Engineer: The target is a putative metal-sulfur cluster biosynthetic enzyme from unclassified Candidatus Bathyarchaeota.

Target sequence: MVEVNGLSEVERELYERLKEVVDPEFGFSIVERGLIDEIEVKGDKAKIVYHLTVPFCPPVFALHIGREIKRKALSISGVKEVEVRVQGHIQEEEINKALKEGE

Starting nanobody, numbered sequentially: QVQLVESGGGLVQAGGSLRLSCAASGFTSNNYEDWWYRQAPGKEREWVAAIIPRFGGPWYADSVKGRFTISRDNAKNTVYLQMNSLKPEDTAVYYCNVLRTTSSGRSYDYWGQGTQVTVSA

Structure prediction before any mutation:
Amino acid sequence: MVEVNGLSEVERELYERLKEVVDPEFGFSIVERGLIDEIEVKGDKAKIVYHLTVPFCPPVFALHIGREIKRKALSISGVKEVEVRVQGHIQEEEINKALKEGE
Amino acid sequence: QVQLVESGGGLVQAGGSLRLSCAASGFTSNNYEDWWYRQAPGKEREWVAAIIPRFGGPWYADSVKGRFTISRDNAKNTVYLQMNSLKPEDTAVYYCNVLRTTSSGRSYDYWGQGTQVTVSA
Repeated sequence: MVEVNGLSEVERELYERLKEVVDPEFGFSIVERGLIDEIEVKGDKAKIVYHLTVPFCPPVFALHIGREIKRKALSISGVKEVEVRVQGHIQEEEINKALKEGE
Repeated sequence: QVQLVESGGGLVQAGGSLRLSCAASGFTSNNYEDWWYRQAPGKEREWVAAIIPRFGGPWYADSVKGRFTISRDNAKNTVYLQMNSLKPEDTAVYYCNVLRTTSSGRSYDYWGQGTQVTVSA
């Protein structure tokens, strides 16, 4: 879980935007559920690591959440490159390959 | 350059059917994911259906499972959404979507203009 007091100004802006990402299965904010593990913004690059409520949830939910995280990060002024990674999922390797798109 | 064009929307009575198309141009990736989303007025965008070959789908949101079918015609580079047993709550603008990350790490989010589906009681 990300500690808000340790975030830079731009990382806090991103954290606020990530509150808008909703788990499509349960309807709750992923931030309110504590699913964000890492937020880092350096220059024009952002990195976000997240997990899911359970390690075996269907991959479609993980992908949807990860792609919404990427979209929110790209909405931050000055962010041009975004890395989004899931951790703790039984299929995390394949999900992370899909999140990279075109790699 | 990627372009996505949705078509096939319209006005239909509850219980009816529509078939949406998303014609893609400007990319040549095989084994890519196809996503349909929808957005009703005043509501957040929600995903509807996806083809994700890596994970054995197709996949559907619970609200449309059993009523909607996603399919792809590779020869036409077109993905379809067959919508049956339509309900008023299916009223929305429907979008197809591609989010691509280049080898340099830049990400591009492509959406079509959307096609309106209106289901009357």

Analyst: Every structure and outcome here is a computed prediction, not a laboratory measurement.

Engineer: The first mutant combines Trp35Tyr and Ser103His. Trp35 in CDR1 packs against the target's helical Val60, Leu63 and His64, while Ser103 in CDR3 has no stable contact. True or false: it is predicted to outperform the starting design.

Analyst: False, it should fall far short. No reliable pose emerges. The smaller tyrosine may cover that largely hydrophobic patch poorly, though either mutation could be responsible.

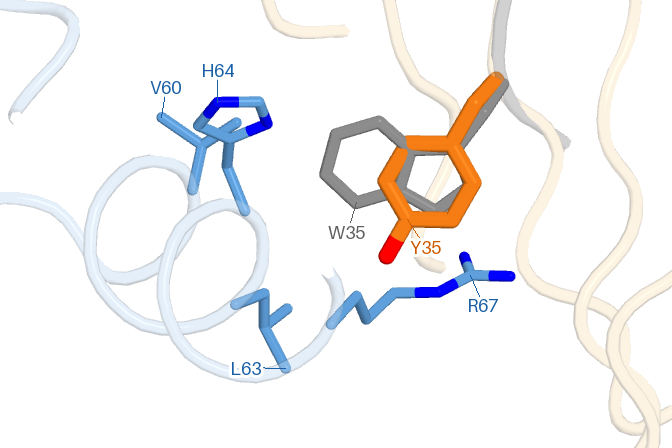
Trp35Tyr on the starting pose near Val60, Leu63, His64 and Arg67, with the old side chain gray, the new orange and target residues blue. Here and below, any dashes link polar atoms that lie close in one sampled model; the text counts only contacts that most of the models share.

Engineer: Next are Ser107Lys and Asp109Val in CDR3. Ser107 lacks a lasting contact, and Asp109 forms a salt bridge with the target's Arg71. Is this a stronger or weaker predicted binder?

Analyst: Much weaker, with no dependable pose. Removing an acid and adding a base plausibly suits the positive Arg71 badly.

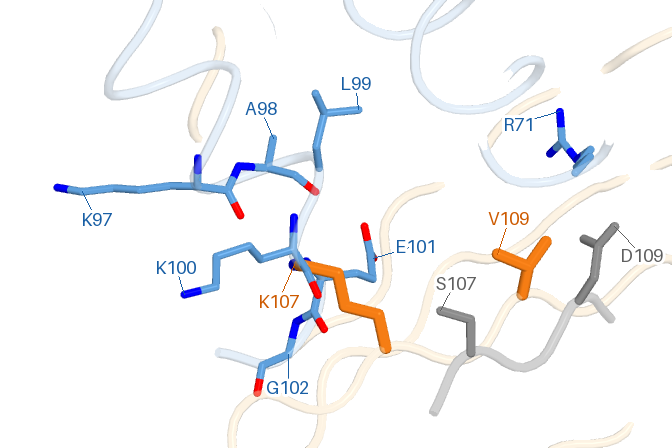
Ser107Lys and Asp109Val on the starting pose, with target residues including Arg71, Lys97 and Glu101.

Engineer: Phe55 in CDR2 rests on the target's Pro59, Leu63, Glu94 and Ile95. What is the predicted impact of Phe55Leu?

Analyst: Binding strength rises sharply, and this becomes the parent. Leucine keeps those contacts except Ile95. The binder's Arg100 gains a salt bridge to the target's Glu103, although its Ile52 leaves Val60 and its Arg54 nears the like-charged Lys97. A smaller hydrophobic residue may let the loops settle better.

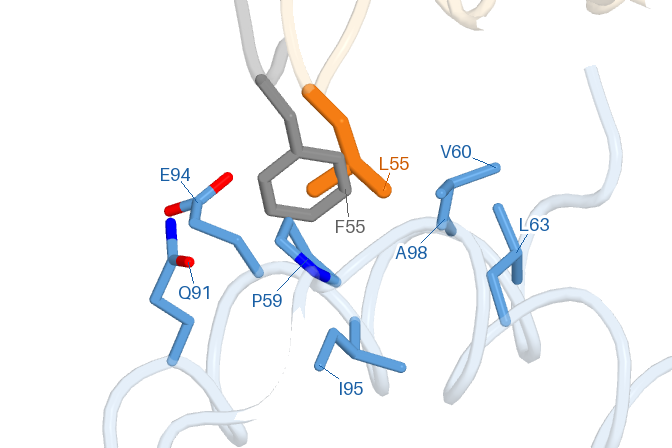
Phe55Leu with the target's Pro59, Leu63, Glu94 and Ile95.

Engineer: In this parent, Ser107 touches the target's Leu74, and Asp109 packs and pairs with Arg71. Do Ser107Thr and Asp109Gly enhance modelled binding?

Analyst: No, it is greatly diminished, and the pose is uncertain. Both mutants lacking Asp109 fare badly, which suggests its charge matters, but both also alter position 107.

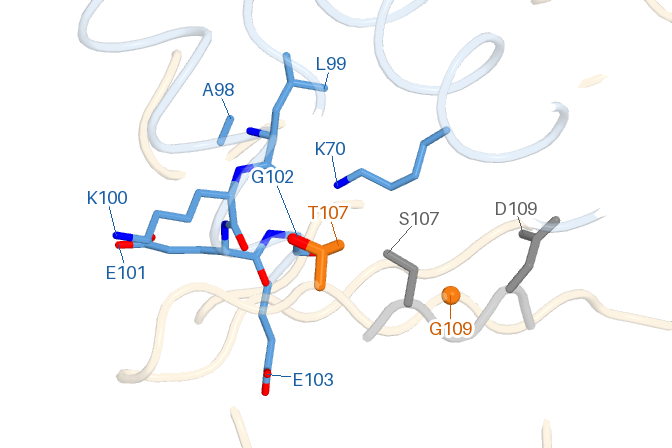
Ser107Thr and Asp109Gly on the parent's pose, with target residues including Lys70, Glu101 and Glu103.

Engineer: Arg100 in CDR3 has that salt bridge to the target's last residue, Glu103. Does Arg100Leu strengthen predicted binding?

Analyst: No, it gets far weaker. Leucine finds no stable partner and the pose shifts. The binder's framework gains contacts with His64 and Pro24, but its Trp35 and Asn97 lose Arg67, and its Leu99 loses Lys70. The charge pair may help position CDR3 in this parent.

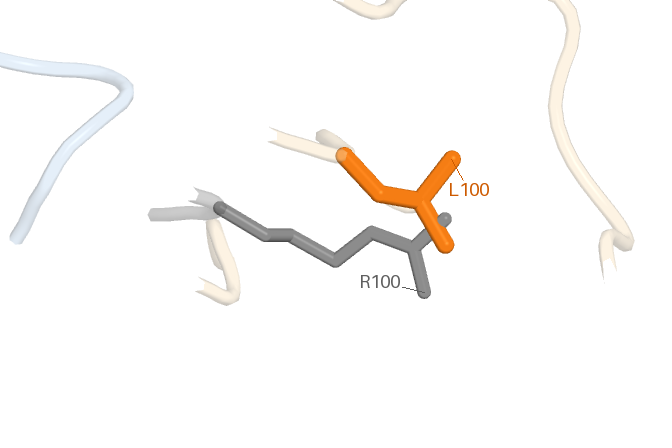
Arg100Leu, with the parent laid onto the new pose and no target residue close enough to draw.

Engineer: Arg54 in CDR2 lies along the target's Glu94, Lys97, Ala98 and Glu101, bridging to both glutamates. Ser104 in CDR3 grazes Glu81. Would Arg54Ala with Ser104Gly be expected to bind any differently?

Analyst: Yes, much more weakly. Ala54 reaches only Ala98, while Gly104 still grazes Glu81. CDR3 also loses its Lys70 contacts and the Glu103 bridge. Losing arginine's reach and charge is the likelier cause, though it isn't isolated.

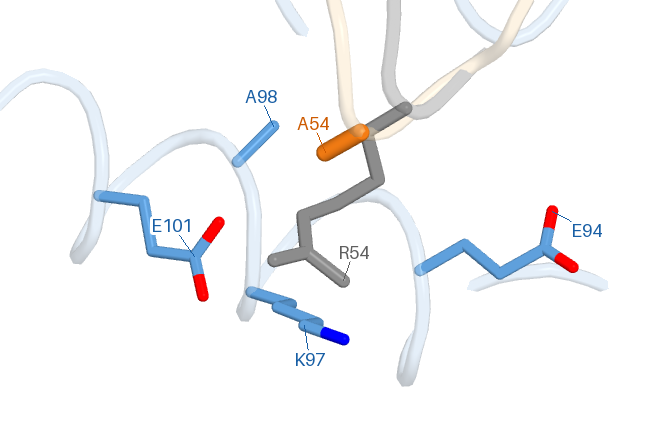
Arg54Ala with the target's Glu94, Lys97, Ala98 and Glu101.

Engineer: The binder's Leu55 sits against the target's Pro59, Leu63 and Glu94. True or false: Leu55Ser would beat the parent in predicted binding.

Analyst: False, it would do far worse. Serine holds no contact, and neighboring Arg54 loses its Glu94 bridge and its packing on Lys97 and Ala98. The binder's Ile52 and Trp59 pick up Val60 and Pro58, but serine seems too small and polar here.

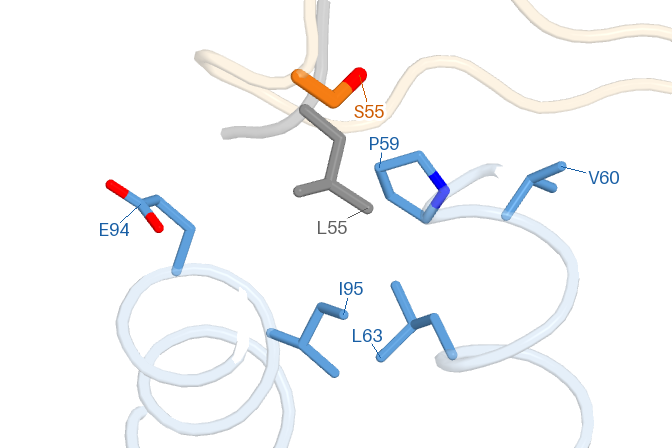
Leu55Ser with the target's Pro59, Leu63, Glu94 and Ile95.

Engineer: Now take Leu99Met with Arg100Tyr in CDR3. Leu99 packs on the target's Arg67 and Lys70, and Arg100 pairs with Glu103. Is predicted binding stronger or weaker?

Analyst: Weaker. Met99 keeps only Arg67, and Tyr100 has no stable partner. The binder gains packing on His64 and Val60 but loses hydrogen bonds to Arg67 and Lys70. The resemblance to Arg100Leu points tentatively to the missing arginine.

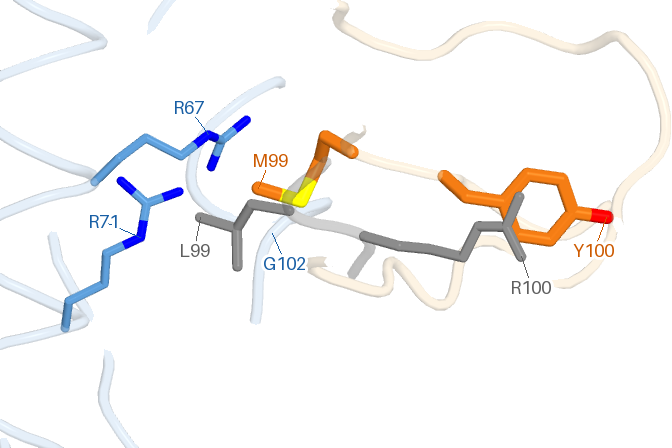
Leu99Met and Arg100Tyr near the target's Arg67, Arg71 and Gly102, with the parent laid onto the new pose.

Engineer: Glu33 in CDR1 forms a salt bridge with the target's Arg67. How does Glu33Asp affect computed binding strength?

Analyst: It increases, making this the new parent. The shorter aspartate gives up the bridge and only brushes Leu63 and Ala98. The contacts don't explain the gain.

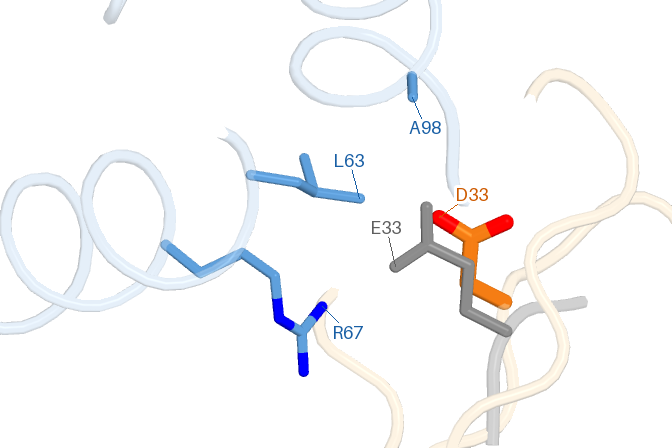
Glu33Asp with the target's Leu63, Arg67 and Ala98.

Engineer: Consider Arg54Trp with Trp59Val in CDR2. Arg54 still bridges to the target's Glu94 and Glu101, and Trp59 covers Pro59 and Val60. Is predicted binding enhanced?

Analyst: No, it is heavily diminished. Trp54 packs on Lys97, Ala98 and Glu101 but forms no salt bridges, and Val59 keeps only Val60. Lost charge pairing and reduced hydrophobic cover could both contribute.

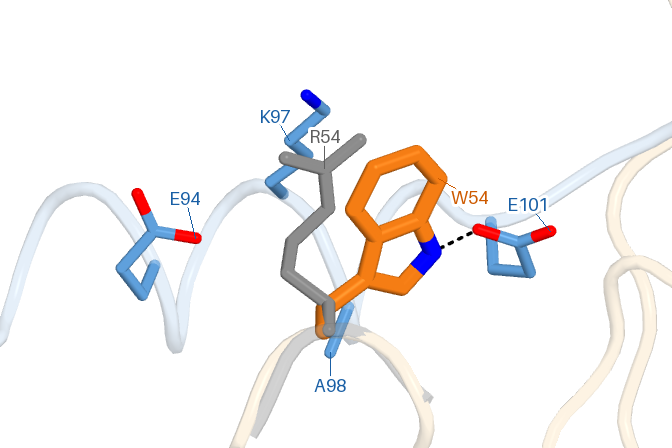
Arg54Trp with the target's Glu94, Lys97, Ala98 and Glu101.

Engineer: Does Leu55Glu strengthen modelled binding, given that leucine contacts the target's Pro59, Leu63 and Glu94?

Analyst: No, it weakens it greatly, leaving no trustworthy pose. Glutamate would put a charge against hydrophobic residues and beside another acid. Together with serine and phenylalanine, this suggests a preference for a medium-sized nonpolar side chain.

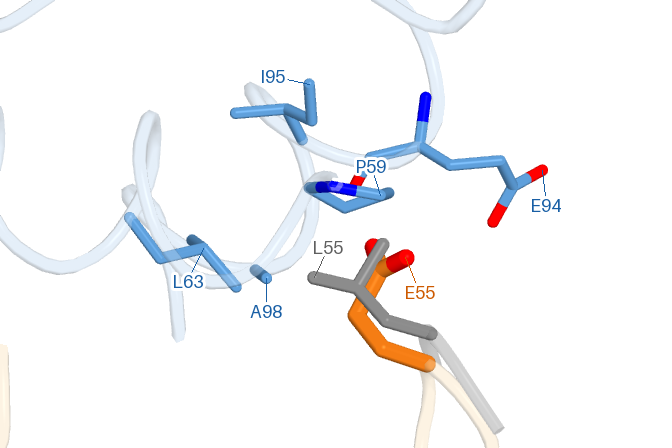
Leu55Glu with the target's Pro59, Leu63, Glu94 and Ile95.

Engineer: Neither Asp34 in CDR1 nor Thr102 in CDR3 contacts the target consistently. Would Asp34Met with Thr102Tyr change predicted binding?

Analyst: Yes, it would be stronger, and both mutations join the parent. Neither new residue has a stable target contact. An effect on loop shape is possible, but the contacts offer no explanation.

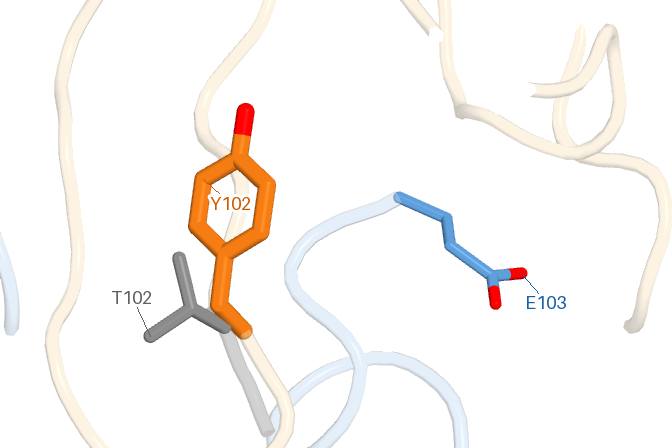
Thr102Tyr with the target's Glu103.

Engineer: Asn31 in CDR1 only skims the target's Glu103. True or false: Asn31Lys is predicted to outperform the parent.

Analyst: False, they roughly tie, so the parent stays. Lysine forms no lasting contact, perhaps because a chain end is too mobile to hold it.

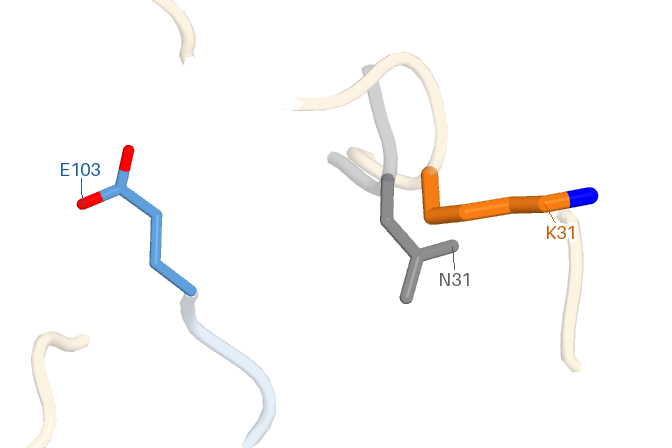
Asn31Lys with the target's Glu103.

Engineer: The binder's Leu99 now lies against the target's Arg67, Lys70 and Arg71. Is Leu99Met alone a stronger or weaker predicted binder?

Analyst: Neither, it is about on par. Methionine keeps the same partners, probably packing on their aliphatic stems as leucine does. That further implicates Arg100Tyr in the earlier pair, although the parent has since changed.

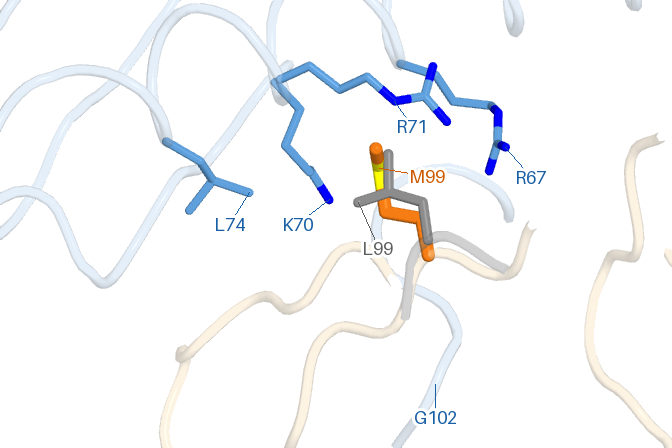
Leu99Met with the target's Arg67, Lys70, Arg71 and Leu74.

Engineer: The binder's Trp35 spans the target's Val60, Leu63, His64 and Arg67. What is the expected impact of Trp35Leu?

Analyst: Binding strength drops steeply, and no pose is convincing. Hydrophobicity alone seems insufficient. The broad indole ring is probably needed to cover this helix face, which also fits the tyrosine mutant.

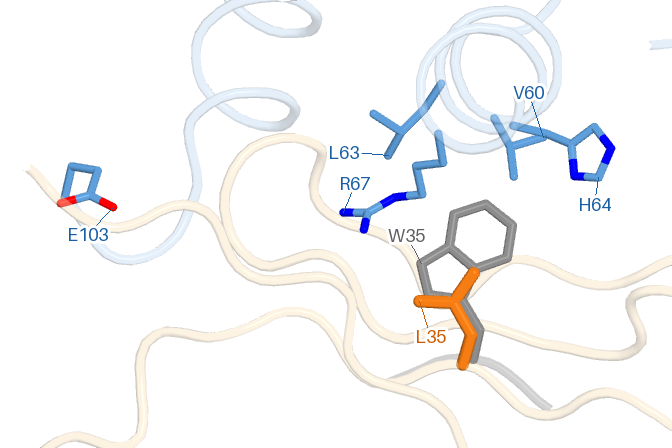
Trp35Leu with the target's Val60, Leu63, His64 and Arg67.

Engineer: In CDR3, Leu99 contacts the target's Arg67, Lys70 and Arg71, and Ser107 touches Leu74. Does Leu99Met with Ser107Ala enhance predicted binding?

Analyst: No, it is essentially unaltered, so the parent stands. Met99 keeps those contacts and Ala107 moves to Lys70. The binder's Gly105 gains a backbone hydrogen bond with Val82, and its Arg106 leaves the like-charged Lys80. Serine's hydroxyl appears dispensable.

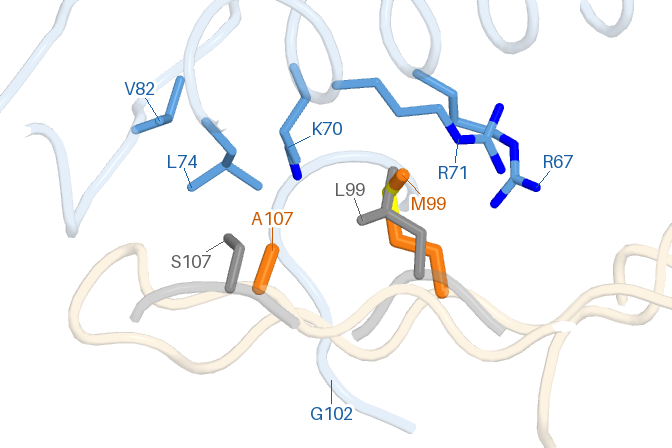
Leu99Met and Ser107Ala with the target's Arg67, Lys70, Arg71, Leu74 and Val82.

Engineer: Which design comes out best overall?

Analyst: The one carrying Glu33Asp, Asp34Met, Phe55Leu and Thr102Tyr. It is predicted to bind far better than the start, with a confidently modelled interface.

Its sequence: QVQLVESGGGLVQAGGSLRLSCAASGFTSNNYDMWWYRQAPGKEREWVAAIIPRLGGPWYADSVKGRFTISRDNAKNTVYLQMNSLKPEDTAVYYCNVLRTYSSGRSYDYWGQGTQVTVSA

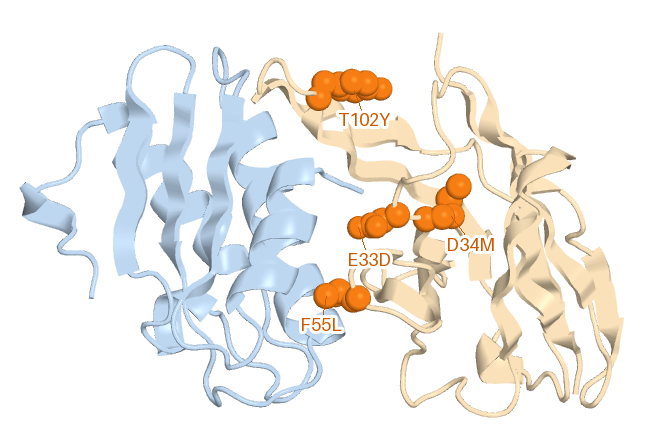
The final complex, with the target pale blue, the binder pale orange and side chains that differ from the start as orange spheres.

Engineer: What does this target want from a binder?

Analyst: The predictions favor broad aromatic cover of its Val60, Leu63 and His64 patch, above all from the binder's Trp35, with Trp47 and Trp59 alongside. Position 55 suits leucine, packed against the target's Pro59 and Leu63.

Around that core, they favor complementary charges: the binder's Arg54 facing Glu94 and Glu101, and its Asp109 facing Arg71, though both were only changed alongside other mutations. The target's Arg67, Lys70 and Arg71 take leucine or methionine at binder position 99, plus hydrogen bonds from the binder's Tyr37, Asn97 and Thr101. Arg100 looks worth keeping, although its Glu103 bridge is absent from the final model. Asp33 and the Met34 and Tyr102 pair are favored for reasons the contacts leave open.

The predictions argue against shrinking Trp35, making position 55 polar or acidic, and removing the charges at 54, 100 or 109.